# A nanobody interface with a Nocardioides HIT domain

The target was a HIT domain-containing protein from *Nocardioides*, possibly one domain of a larger chain. Its site comprised a helix near the N-terminus, several strand residues and the surrounding loops.

Target sequence: MSATSDDCIFCTIVAGEIPADVIGRSEHAIAFKDLNPQAPFHALVVPLDHHENVAASAAADPAVIGHLVALADTVARESGNPDYRLVANTGAAVGQSVFHTHFHVLGGSSRMSESLI

Starting nanobody sequence: QVQLVESGGGLVQAGGSLRLSCAASGNGFYIYSMGWYRQTPGSQRELVATISMGFAPGAGNTNYVDSVKGRFTISGDNAKNTVYLQMSSLKPEDTAVYYCNLNAIILRKREEYDYWGQGTQVTVSS

The two are predicted to dock like this:
């Protein structure tokens, strides 16, 4: 069992202790749908090990970033969204509200081609 | 332990505006739904608005009672554990005590809990 935190909702989801709409798993990561989608397809890809953000995960094990991206691509394509945006927010000032590394996978919206923000 | 602090109530003339806020403080919880309810003396507490919380910044899934649609806007800030109710075009019938409500998971217990604020008075005069 790798690093975990008792105060982290994503650690609780990874452990299977509360329900989530899981749409993919790998040896290193889990993917589940956001409760409040911001696009027609909106999922989270989360490493099993707890680190506060993408930079911290990369510092601990750079390979995990590749695992996250690979699972993100898999679940997006399987959901019919070969075109998607991958977002990681680092810090509360830019909207990070859960301090466990995750990528948002966003697809199915033509508005994303109009601006970055 | 989750503690709720409501603010922003007061006296306002009809047609005016107020912004209510409710901040949750404490550790070890995750908030998945927030809302506002109101109550007049002798009546049951009624839903005003709710917002479902997701893991990204942005507008949540909102629900409003018909009598406030188009006049009130609920919003949330997940990073601050805070919910807001922007009230516009206020009418005397909006006079009530407004209660903040939130639903949270206490992470160590893996259990859901329902929390209420103490209420803030909104009075709309003619």
């Amino acid at each position: 069992m790798s690093a975990t935190s008792d105060d982290c909702i994503f650690c609780t989801i990874v452990a299977g202790e509360i329900p989530a709409d899981v749409i993919g798993r790998s040896e290193h990561a889990i993917a589940f749908k956001d409760l409040n989608p911001q696009a027609p397809f909106h999922a989270l890809v989360v490493p099993l090990d707890h680190h506060e953000n993408v930079a911290a995960s990369a510092a601990a094990d750079p390979a995990v970033i590749g695992h996250l991206v690979a699972l993100a691509d898999t679940v997006a394509r399987e959901s019919g969204n070969p075109d998607y945006r991958l977002v990681a927010n680092t810090g509360a000032a830019v909207g990070q509200s859960v301090f466990h590394t995750h990528f948002h996978v966003l697809g199915g919206s033509s508005r994303m081609s109009e601006s970055l923000i | 332990q989750v503690q709720l602090v409501e603010s922003g109530g007061g006296l306002v003339q009809a047609g005016g505006s107020l912004r209510l806020s409710c901040a949750a403080s404490g550790n070890g919880f995750y908030i998945y739904s927030m809302g506002w309810y109101r109550q007049t003396p002798g009546s049951q507490r009624e839903l005003v608005a709710t917002i479902s919380m997701g893991f990204a910044p942005g507008a949540g899934n909102t629900n409003y009672v018909d009598s406030v649609k188009g006049r009130f806007t609920i919003s949330g800030d997940n990073a601050k554990n805070t919910v807001y109710l922007q009230m516009s075009s206020l009418k005397p019938e909006d006079t009530a005590v407004y209660y903040c409500n939130l639903n949270a998971i206490i992470l160590r217990k893996r259990e859901e809990y329902d929390y209420w604020g103490q209420g803030t008075q909104v009075t709309v005069s003619s």

Residues are numbered sequentially along each chain, not by an antibody scheme. All structures and effects on binding were computed rather than measured. Each trial altered the baseline, the best design up to that point, and was compared with it.

## Binder loops at the helix and its neighbouring loops

The first trial made the substitution Ser52→Trp in CDR2, where serine formed a backbone hydrogen bond to target Asn36. Predicted affinity fell sharply, and no reliable pose emerged. A broad, rigid indole may have fitted poorly beside this target loop.

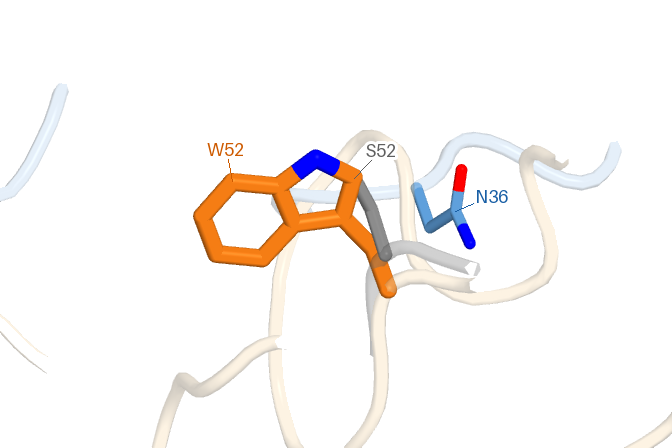
Ser52→Trp is overlaid on the earlier pose near target Asn36, with the old side chain gray, the new one orange and target residues blue. In every panel, a dashed line is a polar contact in that particular model; the text goes by what most predictions agree on, which may be fewer bonds.

Arg108→Ser changed a CDR3 residue that only grazed target Asp6 and Asp7. The predicted effect was neutral, and the baseline was retained. Serine made no consistent contact, suggesting that arginine had contributed little despite the nearby negative charges.

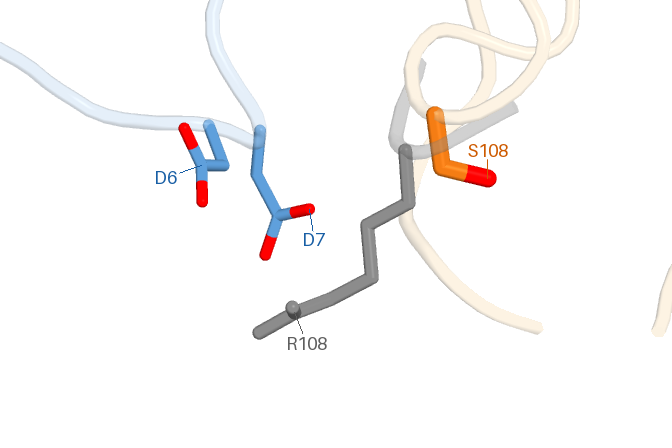
Arg108→Ser is shown beside target Asp6 and Asp7.

Tyr30→Met/Ser52→His replaced both a CDR1 ring resting against target Ile9 and the serine bonded to target Asn36. The predicted effect was strongly negative. The binder could not be placed with confidence, and neither substitution could be blamed individually.

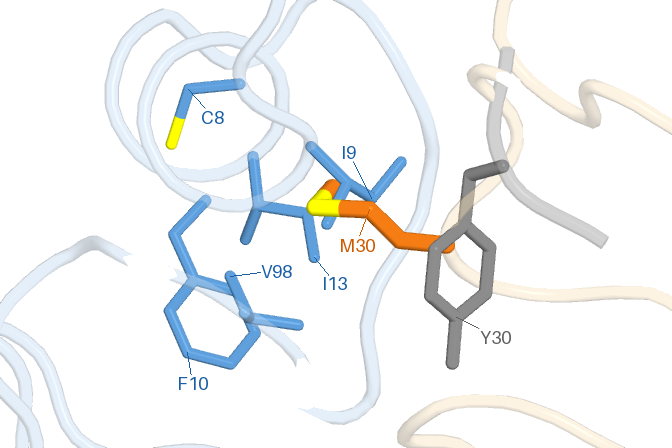
Tyr30→Met is overlaid on the earlier pose near target Ile9, Phe10 and Val98.

Ser52→Asn/Leu107→Met altered the same serine together with a CDR3 leucine lying against target Asp7, Cys8 and Ile9. Predicted affinity fell steeply, leaving the starting design as the baseline. Without a dependable pose, contacts could not explain the loss.

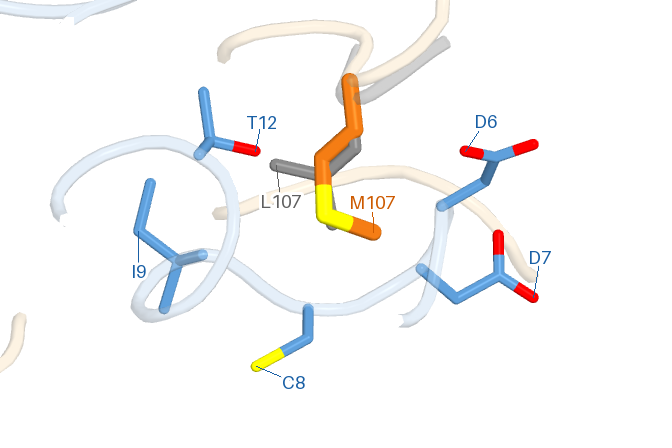
Leu107→Met is overlaid on the earlier pose beside target Asp7, Cys8 and Ile9.

## The hydrophobic patch

Phe55→Met replaced a CDR2 residue that nestled among target Phe10, Asp34, Leu35, Leu44 and Val98 and made a backbone hydrogen bond to Asp34. The predicted effect was large and negative, and the pose became uncertain. Although hydrophobic, a flexible methionine probably could not reproduce the ring's broad, flat packing surface.

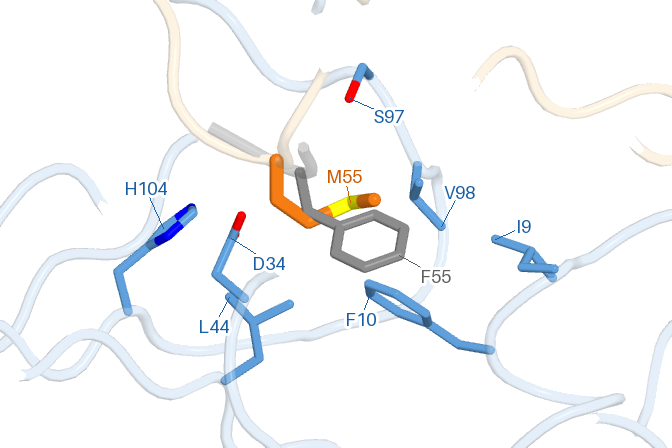
Phe55→Met is shown among target Phe10, Asp34, Leu44 and Val98.

Phe55→Ile put a branched aliphatic side chain into the same largely nonpolar patch. Predicted affinity fell, though less than with methionine, and phenylalanine stayed. Again there was no trustworthy pose. Together, these trials suggested that the patch required aromatic shape as well as hydrophobicity.

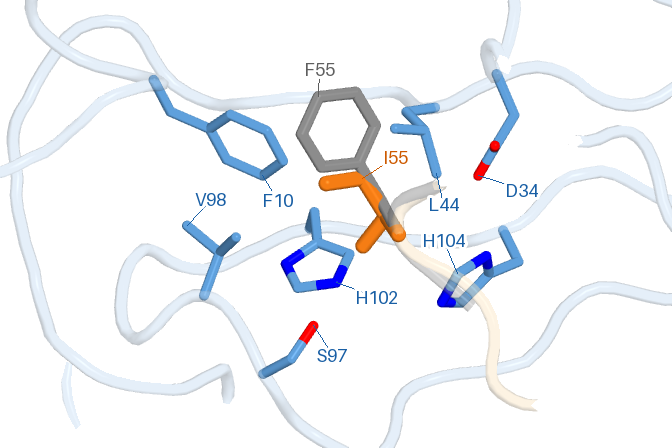
Phe55→Ile is shown among target Phe10, Leu44, Val98 and His104.

Tyr30→His placed a smaller, more polar ring at the CDR1 contact with target Ile9. Predicted affinity rose, and the variant became the baseline. Histidine kept that contact, while binder Tyr32 now reached target Leu35 and binder Phe55 reached target Ile9. The benefit may therefore have come from neighbouring rings settling closer to the target.

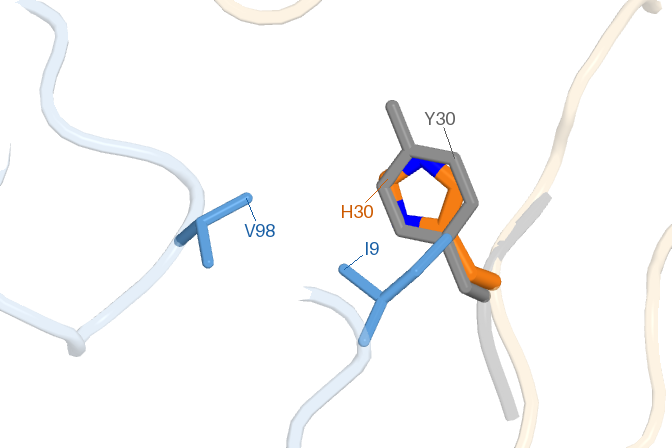
Tyr30→His is shown beside target Ile9 and Val98.

## The polar loops of the site

Ser52→Arg/Arg110→Lys changed the serine bonded to target Asn36 and a CDR3 arginine that, in this baseline, touched target Glu17 and Ile18 and formed a salt bridge with Glu17. The predicted effect was positive, and both substitutions were carried forward. Arg52 hydrogen-bonded to the backbone of target Leu35, while Lys110 preserved the packing and salt bridge. A flexible arginine may have reached a polar partner where tryptophan could not fit, but the trial did not separate the two substitutions.

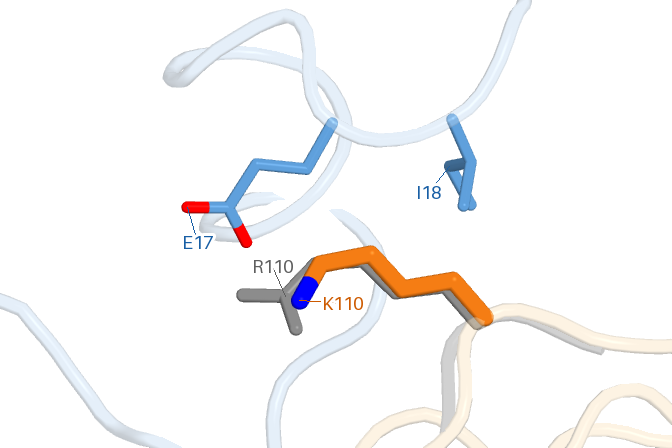
Arg110→Lys is shown beside target Glu17 and Ile18.

His30→Tyr/Gly54→Ser restored the original ring against target Ile9 and added a side chain to a CDR2 position that merely brushed target Asp34, Leu35 and Asn36. Predicted affinity rose, and the pair entered the baseline. Tyr30 contacted target Ile9 and Val98, and Ser54 hydrogen-bonded to target Asp34 while lying against Asn36 and Gln38.

Elsewhere, binder Arg52 and the backbone of binder Met53 gained hydrogen bonds to target Asn36, and framework Ala79 met target Ala92. Binder Ala59 lost its backbone bonds to target Asn36 and Gln38. A small hydroxyl group suits a neighbouring carboxylate, making Ser54 a plausible contributor, although it was never tested alone.

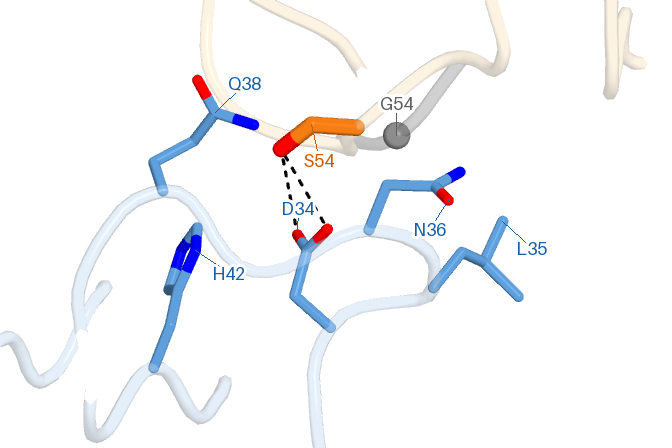
Gly54→Ser is shown with target Asp34, Leu35, Asn36 and Gln38.

Pro57→Asp introduced a charge where a CDR2 proline rested on target Gly95. The predicted effect was strongly negative, so proline was kept. Aspartate nevertheless formed hydrogen bonds with target Asn89, Ser97, His102 and His104, and binder Phe55 and Ala56 gained contacts. Meanwhile, binder Tyr30 lost target Val98, and binder Tyr32 lost target Ile9 and Leu35. The new bonds may not have repaid the costs of burying a charge, loosening the loop and disturbing CDR1.

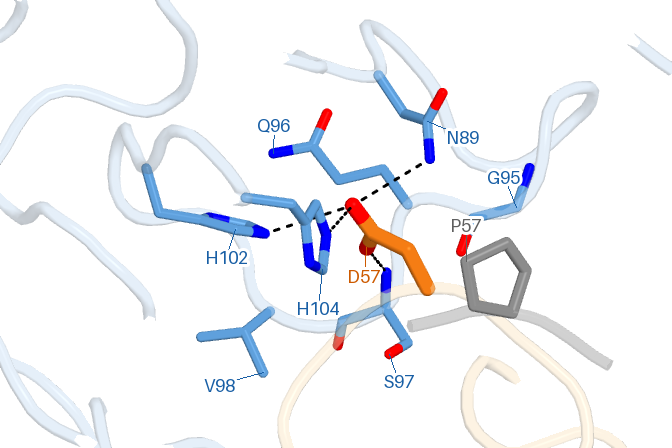
Pro57→Asp is shown among target Asn89, Gly95, Ser97, His102 and His104.

## Packing across the three binder loops

Tyr30→Phe/Leu107→Tyr removed the hydroxyl from the ring touching target Ile9 and Val98 and enlarged the residue against target Asp7, Cys8 and Ile9. Predicted affinity fell far below the baseline, with no credible pose. Crowding at the start of the helix, loss of the hydroxyl, or both could have been responsible.

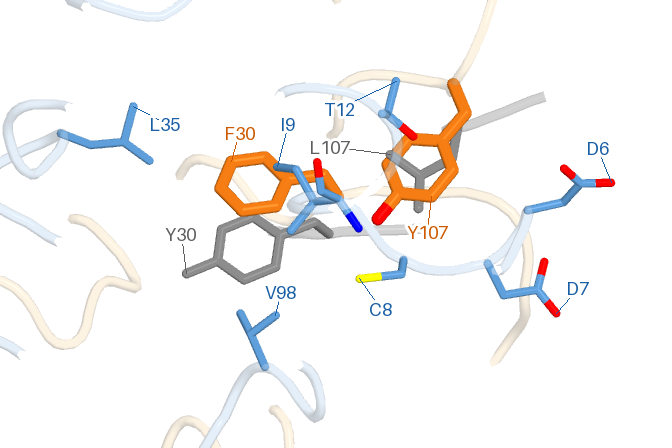
Tyr30→Phe/Leu107→Tyr is overlaid on the earlier pose near target Asp7, Cys8, Ile9 and Val98.

Tyr32→Leu/Leu107→Phe exchanged the CDR1 ring covering target Ile9 and Leu35, along with the same CDR3 leucine. A large negative effect was predicted. Leu32 scarcely reached target Leu35, whereas Phe107 retained leucine's partners and binder Ser54 gained a bond to the backbone of target Asn36. Lost CDR1 packing offered the most visible explanation, though a cost from Phe107 could not be excluded.

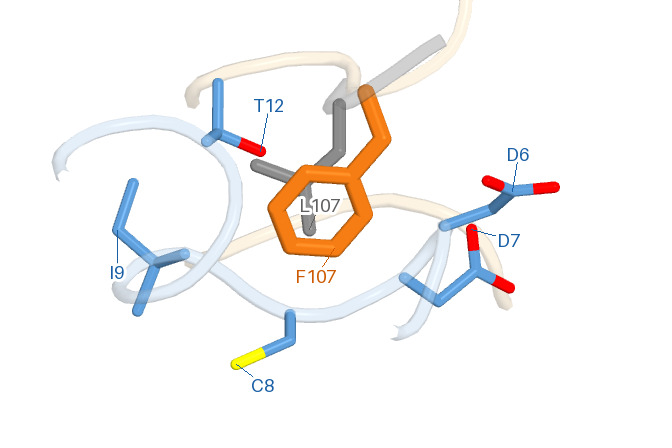
Leu107→Phe is shown beside target Asp7, Cys8 and Ile9.

Pro57→Leu gave the residue against target Gly95 a larger nonpolar side chain. Predicted affinity fell heavily, and the binding geometry was unresolved. Since both charged and hydrophobic replacements fared badly, proline's compact shape and backbone restraint probably mattered.

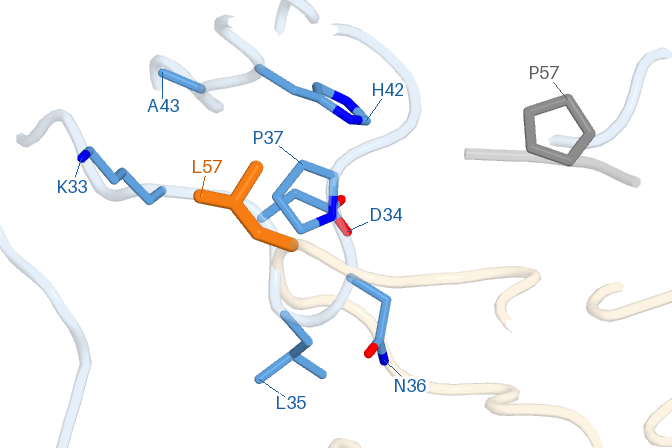
Pro57→Leu is overlaid on the earlier pose, with target Asp34, Asn36, Pro37 and His42 drawn.

Met53→Gln/Phe55→Arg altered a residue whose backbone bonded to target Asn36 and the ring occupying the hydrophobic patch. The predicted effect was severely negative, and no convincing pose was found. A charge in that patch was a likely liability, given the earlier Phe55 trials, but the share due to Gln53 remained unknown.

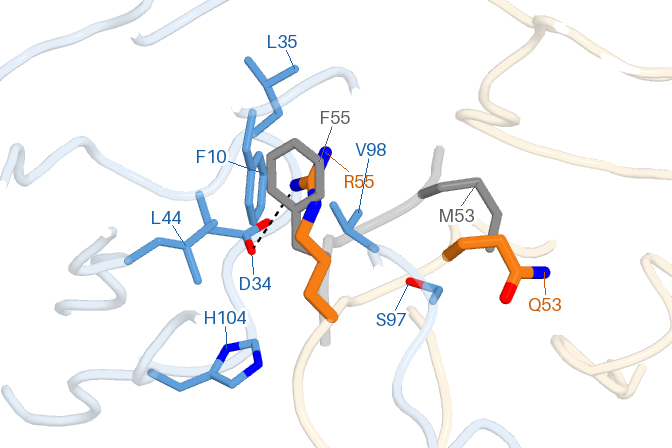
Met53→Gln/Phe55→Arg is shown with target Phe10, Asp34, Leu35, Leu44 and Val98.

Tyr30→Ile/Leu107→Ile placed β-branched side chains at two positions contacting target Ile9. Predicted affinity fell sharply, and the baseline stood. The binder's placement was uncertain, so the missing ring and the shifted branch point both remained possible causes.

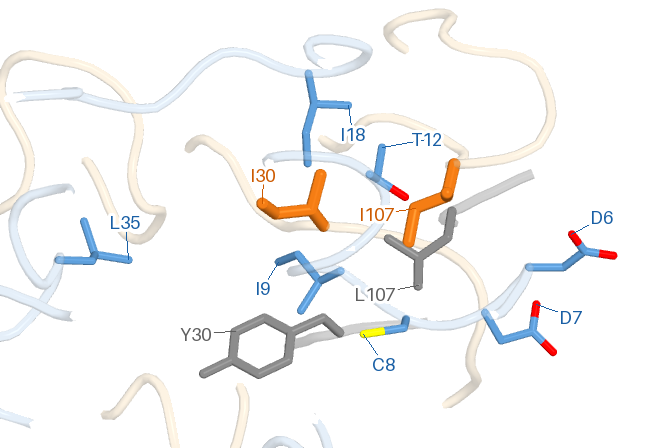
Tyr30→Ile/Leu107→Ile is shown near target Asp7, Cys8, Ile9 and Leu35.

## The assembled interface

The best design came from the ninth trial and differed from the start by Ser52→Arg/Gly54→Ser/Arg110→Lys, position 30 having returned to tyrosine. Its predicted affinity was far higher than at the start, and its interface was modelled with confidence.

Final nanobody sequence: QVQLVESGGGLVQAGGSLRLSCAASGNGFYIYSMGWYRQTPGSQRELVATIRMSFAPGAGNTNYVDSVKGRFTISGDNAKNTVYLQMSSLKPEDTAVYYCNLNAIILRKKEEYDYWGQGTQVTVSS

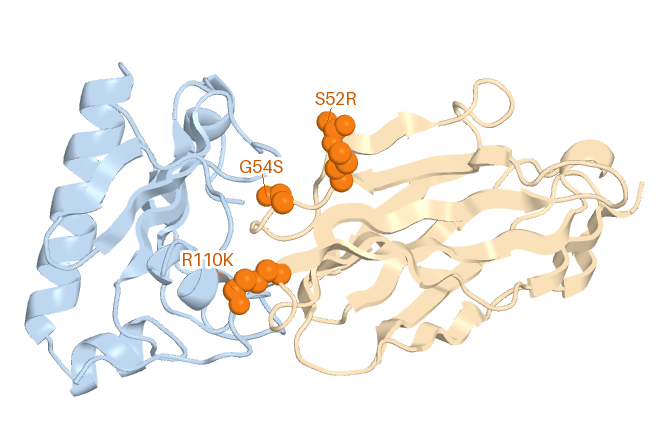
The final complex shows the target in pale blue and the binder in pale orange, with side chains that differ from the start as orange spheres.

The predictions favored a binder with aromatic Phe55 in the patch around target Phe10, Leu35, Leu44 and Val98, supported by rings at positions 30 and 32 and by Leu107 around target Ile9. Beside this core, they favored a small hydrogen-bond donor at position 54 for target Asp34, a flexible donor at 52 for target Asn36, and a positive charge at 110 for target Glu17, although these substitutions were tested only in pairs. Proline suited position 57 against target Gly95.

The changes to avoid were nonaromatic residues at binder position 55, tryptophan at 52, and replacement of Pro57, even when it added hydrogen bonds. Replacing Tyr32 or Leu107 also appeared unfavorable, though only paired substitutions supported that prediction.